Client: The target is the Tetracyclin repressor SlmA-like C-terminal domain-containing protein: MTTAAAELETEVRRLRIRIISLTTAQLDEAAPPAASRRAAIREALTEFSQVGSEARPVPELADQNLADQVVVLLEHGLRSARTLPEPDRENRIDTLTEAAVRLRRTLA

The starting antibody Fv is: VH: QVQLVQSGAEVKKPGASVKVSCKAFGYTFTDYAMHWVRQAPGQGLEWVGWIRIDSGRTNYAQKFQGRVTMTRDTSISTAYMELSRLRSDDTAVYYCAREDNELDILDIWGQGTMVTVSS VL: DIQMTQSPSSVSASVGDRVTIACRASESIEGFLNWYQQRPGKAPQLLIYAASKLQSGVPSRFSGSGSGTDFTLTINSLQPEDFATYYCQQDYRTPYTFGGGTKLEIK

Where do they meet?

Consultant: On a mostly helical surface. VH CDR-H2 faces an acidic patch formed by target E7, E90 and D94, while CDR-H3 and the VL loops gather around target R14, R102, R104 and R105. Binder residues carry VH or VL, all others are the target's, and numbering is sequential along each chain. Every structure and outcome here is computed, with no lab measurement behind it.

Client: How do you rate VL F32->L for binding?

Consultant: Very harmful, by prediction. VL F32 in CDR-L1 lies against target R102 and R105, and with leucine the model finds no reliable binding arrangement. A flat aromatic ring probably suits these arginines better than a branched aliphatic group.

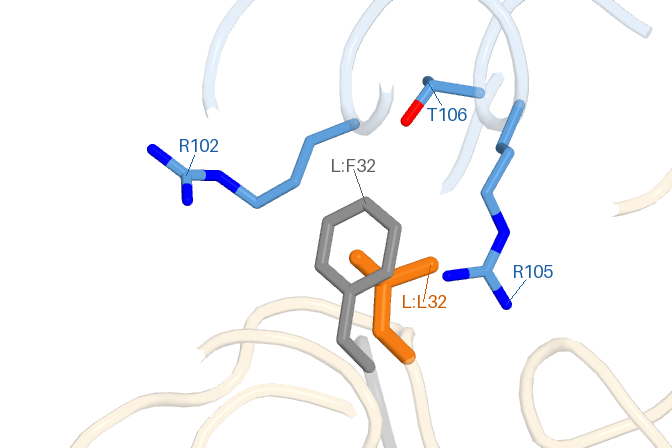
VL F32->L beside target R102, R105 and T106, with the old side chain gray, the new one orange and target residues blue. In every panel, a dashed line is a polar contact in that particular model; the discussion ignores those that don't recur across predictions.

Client: Would VH E102->M/VH L103->K be a step backward?

Consultant: Yes, predicted binding worsens sharply. In CDR-H3, VH E102 forms a salt bridge with target R14 and a backbone hydrogen bond with R104, while VH L103 has a backbone hydrogen bond with R105. The variant cannot be placed with confidence. Losing an acid and adding a base near arginines looks unfavorable, though the two effects cannot be separated.

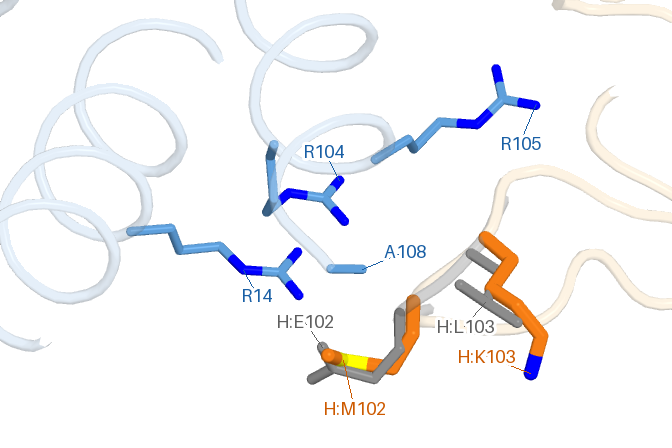
VH E102->M/VH L103->K laid onto the parent's pose, with target R14, R104, R105 and A108.

Client: Which binds more tightly, the VL G31->Q variant or the parent sequence?

Consultant: Neither; they look equivalent in the predictions. The glycine only grazes target P33, whereas glutamine reaches T106 with a hydrogen bond. VL E30 also ceases to sit near the like charge of target E47. These changes bring no evident benefit, so the parent sequence stays.

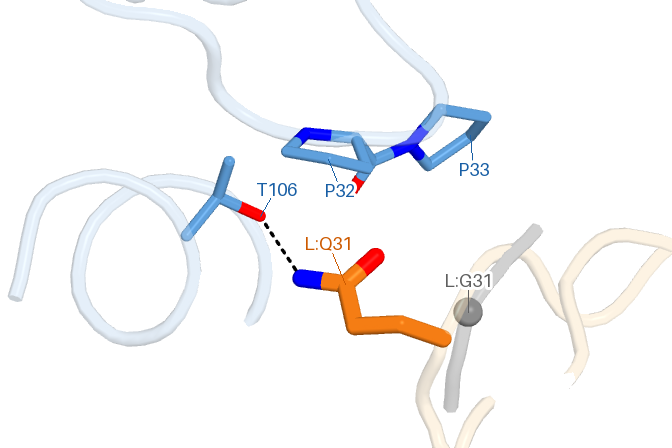
VL G31->Q with target P32, P33 and T106.

Client: Would VH I105->G/VL Y92->F be a gain or a loss?

Consultant: A large predicted loss. VH I105 has only marginal contact with target R105, while VL Y92 rests against R102 and makes a backbone hydrogen bond to it. No dependable complex emerges for the variant. Glycine may loosen CDR-H3, or the tyrosine hydroxyl may matter, but the contacts do not settle it.

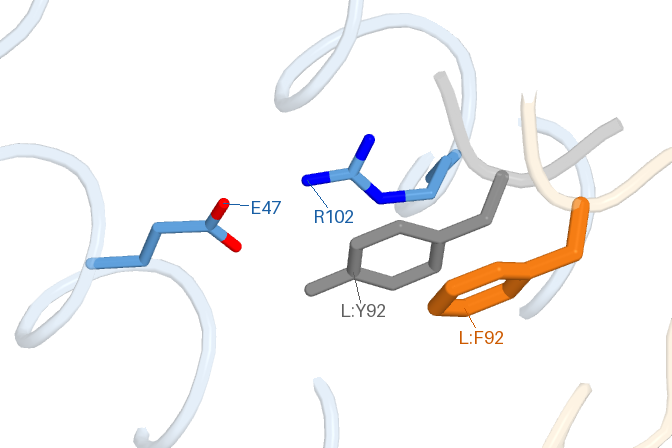
The VL Y92->F mutation with target E47 and R102.

Client: What is your rating of VH R57->Y/VL T94->H?

Consultant: Strongly harmful, most likely. VH R57 forms salt bridges with target E7, E90 and D94 and leans on T3 and A4, and VL T94 hydrogen-bonds to E98. The variant's placement is uncertain. The lost positive charge is a plausible cause, but this pair alone cannot assign blame.

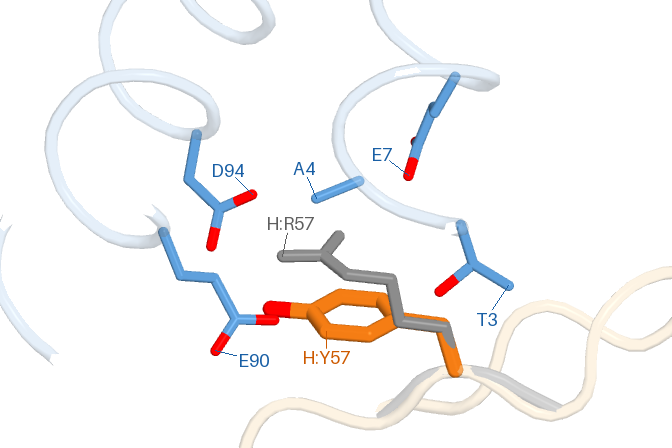
The VH R57->Y mutation laid onto the parent's pose, with target T3, A4, E7, E90 and D94.

Client: Is VH R57->Y alone a step backward?

Consultant: Yes, computed binding falls a long way. Again no convincing complex forms, so this mutation does severe damage without any change at VL T94. Tyrosine can pack and hydrogen-bond, but presumably cannot replace arginine's charge amid target E7, E90 and D94.

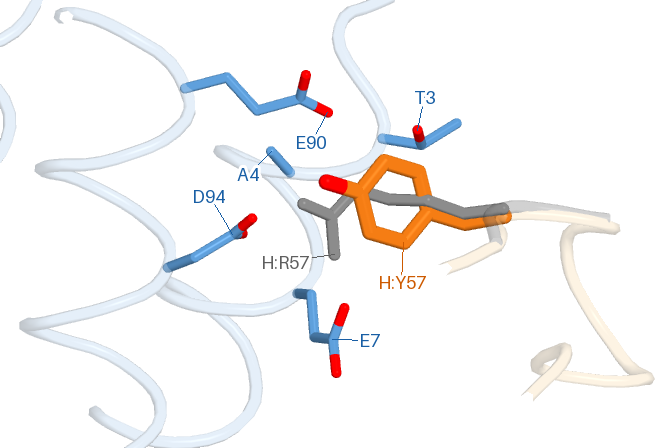
VH R57->Y overlaid on the parent's pose near target T3, A4, E7, E90 and D94.

Client: Compare VL F32->I with the parent sequence: which holds the target better?

Consultant: The parent sequence, by a wide predicted margin. With the ring against target R102 and R105 gone, the model cannot settle on a pose. Isoleucine fares like leucine, suggesting that hydrophobicity alone is insufficient here.

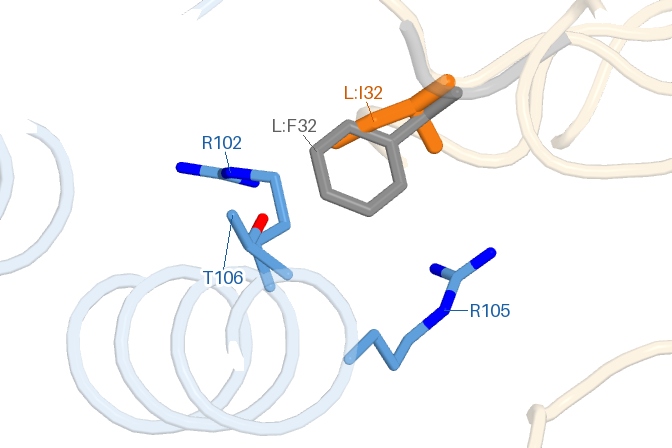
VL F32->I overlaid on the parent's pose, with target R102, R105 and T106.

Client: Is VL F32->W a gain or a loss?

Consultant: A heavy loss, as modelled. Tryptophan keeps an aromatic face to offer target R102 and R105, yet yields no trustworthy arrangement. I infer that size and shape matter too, with phenylalanine fitting where the larger indole does not.

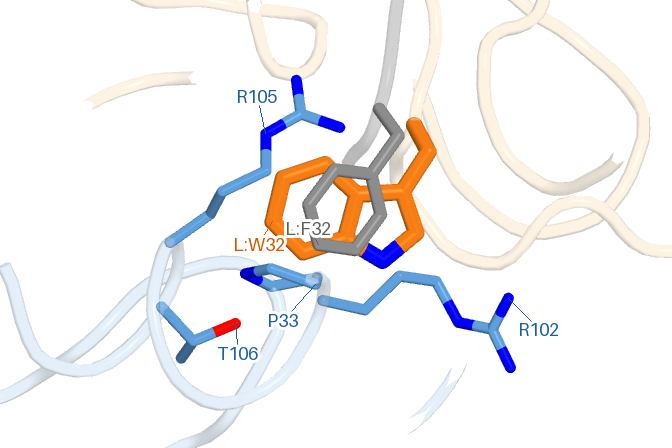
VL F32->W with target P33, R102, R105 and T106.

Client: How would you rate VH R57->K/VL R93->Y?

Consultant: Very harmful, the prediction says. VH R57 bridges the acidic patch, while VL R93 merely brushes target E98 and R102. The variant's contacts are too uncertain to read. Lysine keeps the charge but lacks arginine's broad hydrogen-bonding group, which may matter, although the VL mutation could also be responsible.

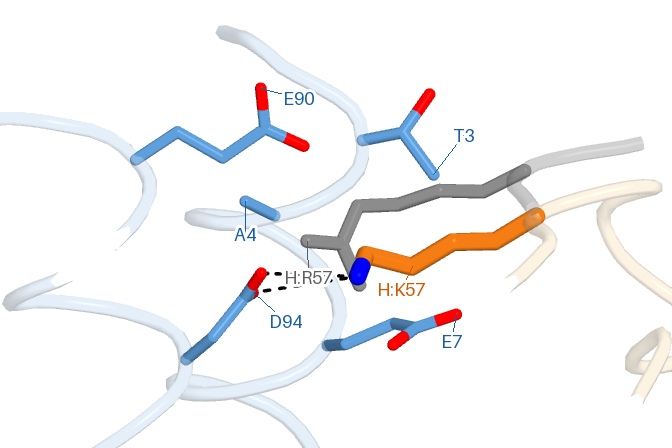
The VH R57->K mutation with target T3, A4, E7, E90 and D94.

Client: Would VL D91->W set the binder back?

Consultant: Yes, expected binding is far weaker. VL D91 in CDR-L3 holds target R105 through a salt bridge and a backbone hydrogen bond, and the variant has no reliable pose. Tryptophan removes the countercharge and adds considerable bulk, and either could disrupt the fit.

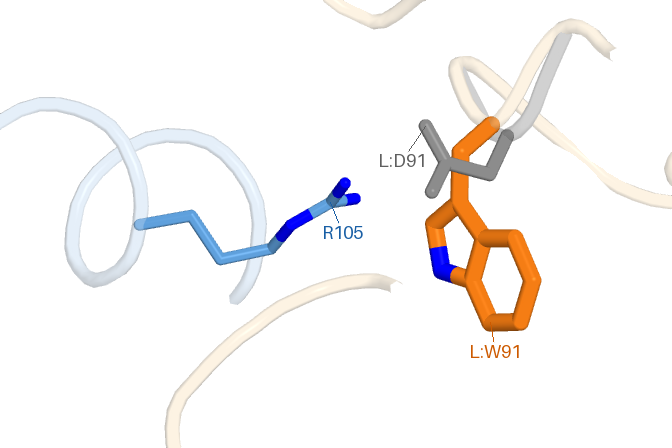
VL D91->W laid onto the parent's pose, with target R105.

Client: Between VL E30->I and the parent sequence, which binds more tightly?

Consultant: The variant is predicted to. VL E30 sits against target P33 but also near the negatively charged E47. Isoleucine keeps the proline contact without that repulsion, which probably explains the gain, even though VH D54 now approaches the like charge of target E7. This variant becomes the parent sequence.

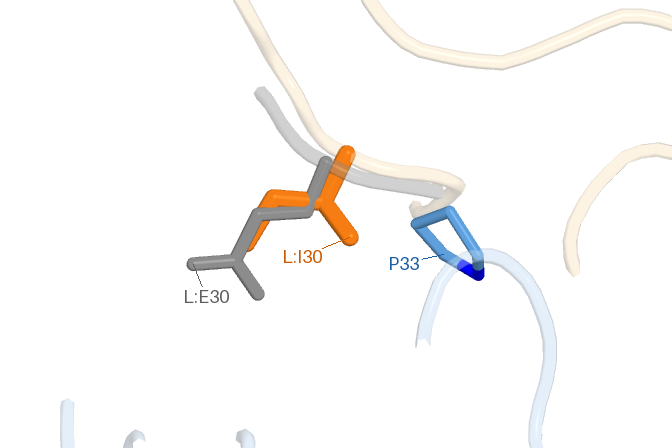
VL E30->I with target P33.

Client: Would VL T94->R be a gain or a loss?

Consultant: A predicted gain. Threonine offers target E98 a hydrogen bond, whereas arginine lies along it and makes both a salt bridge and a backbone hydrogen bond. A long, positive side chain seems well matched to this acid. VH D54 also no longer sits close to target E7. The mutation is carried forward.

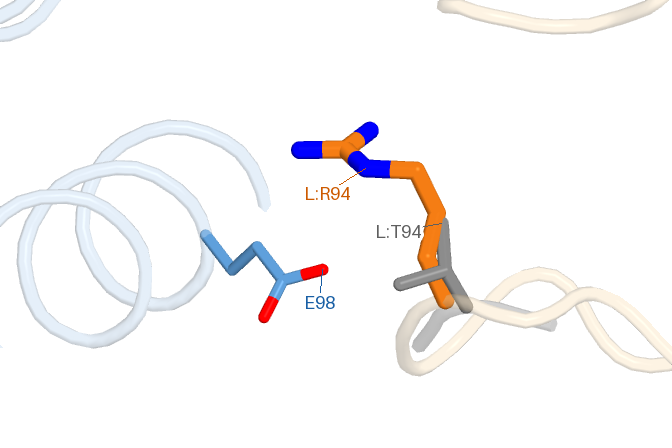
VL T94->R with target E98.

Client: How does VH D104->I/VL F32->W rate?

Consultant: Harmful, most likely. VH D104 pairs with the charge of target R104 and rests on R105, but isoleucine only skims E98 and R102. VL W32 contacts P33 and R102, giving up phenylalanine's packing against R105.

The whole binder shifts. VH W50 meets target D94 and VH N59 hydrogen-bonds to N91, but the backbone bonds from VH N101 to R14 and VH E102 to R104 disappear, and VH D54 nears E7 again. The new contacts apparently fail to compensate, though neither mutation is isolated in this parent sequence.

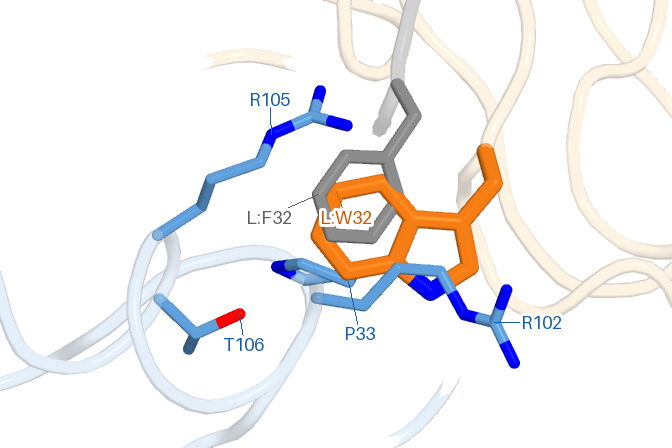
The VL F32->W mutation with target P33, R102, R105 and T106.

Client: Would VL I30->K/VL G31->Q be a step backward?

Consultant: No, a step forward in predicted binding. Lysine retains little of isoleucine's contact with target P33, but glutamine now rests on that proline and hydrogen-bonds to T106. Since VL G31->Q alone is neutral in the starting design, the benefit may come from lysine or from the combination. Both mutations join the parent sequence.

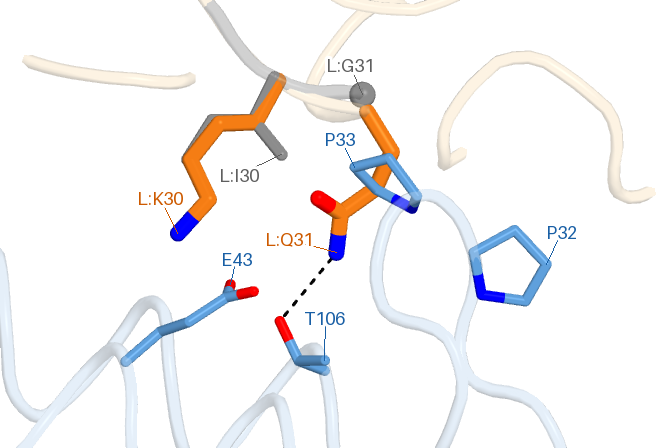
VL I30->K/VL G31->Q with target P32, P33, E43 and T106.

Client: Which is the tighter binder, VL K30->R or the parent sequence?

Consultant: Neither; they are computed to be about equal. Lysine just brushes target P33, while arginine forms a salt bridge with E47 but also approaches the positive R102. Attraction and repulsion may cancel, and lysine stays.

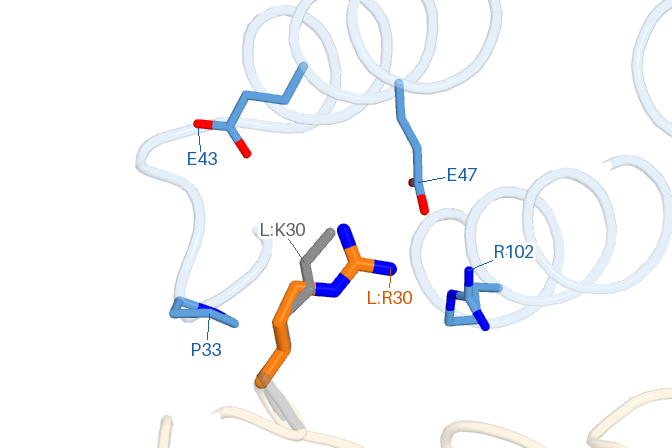
VL K30->R with target P33, E43, E47 and R102.

Client: Is VH S55->L/VH R57->F a gain or a loss?

Consultant: A loss, by prediction. VH position 55 trades a faint contact with target E7 for one with T10. VH F57 lies against T3, A6 and E7, but arginine's salt bridges to E7, E90 and D94 are gone. VH R52 moves its salt bridge from E7 to E11, near the like charge of R14, and VL R94 picks up E7. Losing VH R57 is the likelier cause, though leucine may contribute. Neither mutation is kept.

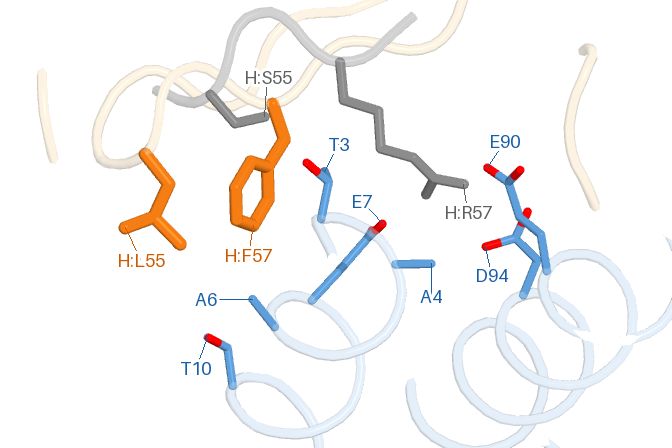
VH S55->L/VH R57->F with target T3, A6, E7, T10, E90 and D94.

Client: Which design comes out best overall?

Consultant: The one carrying VL E30->K/VL G31->Q/VL T94->R, which has a confidently modelled interface and is predicted to bind far better than the start: VH: QVQLVQSGAEVKKPGASVKVSCKAFGYTFTDYAMHWVRQAPGQGLEWVGWIRIDSGRTNYAQKFQGRVTMTRDTSISTAYMELSRLRSDDTAVYYCAREDNELDILDIWGQGTMVTVSS VL: DIQMTQSPSSVSASVGDRVTIACRASESIKQFLNWYQQRPGKAPQLLIYAASKLQSGVPSRFSGSGSGTDFTLTINSLQPEDFATYYCQQDYRRPYTFGGGTKLEIK

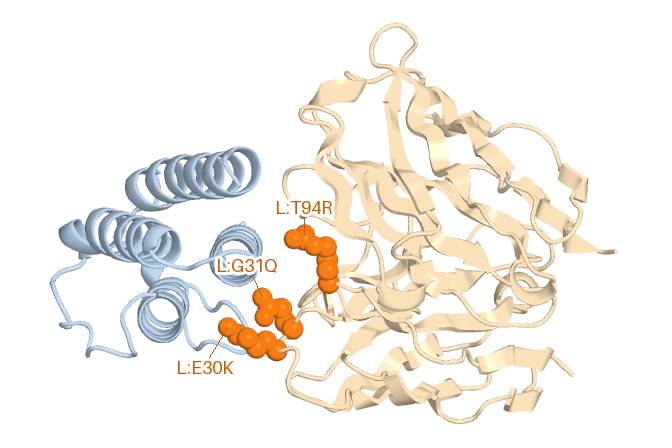
The final complex, with the target pale blue, the binder pale orange and side chains that differ from the start as orange spheres.

Client: So what does this target want from a binder?

Consultant: The predictions favor matched charges. On the acidic side, that means arginine at VH 57 for target E7, E90 and D94, supported by VH R52, and arginine at VL 94 for E98. On the basic side, they favor keeping VH E102, VH D104 and VL D91 opposite R14, R104 and R105 respectively, though the VH acids are only changed in paired mutations. Backbone hydrogen bonds from CDR-H3 and CDR-L3, including VL Y92, accompany these pairs.

In CDR-L1 they favor phenylalanine at VL 32 against target R102 and R105, and lysine or arginine at VL 30 together with glutamine at VL 31, which reaches P33 and T106. They argue against an acid at VL 30, aliphatic or larger side chains at VL 32, tryptophan at VL 91, and an uncharged aromatic in place of VH R57.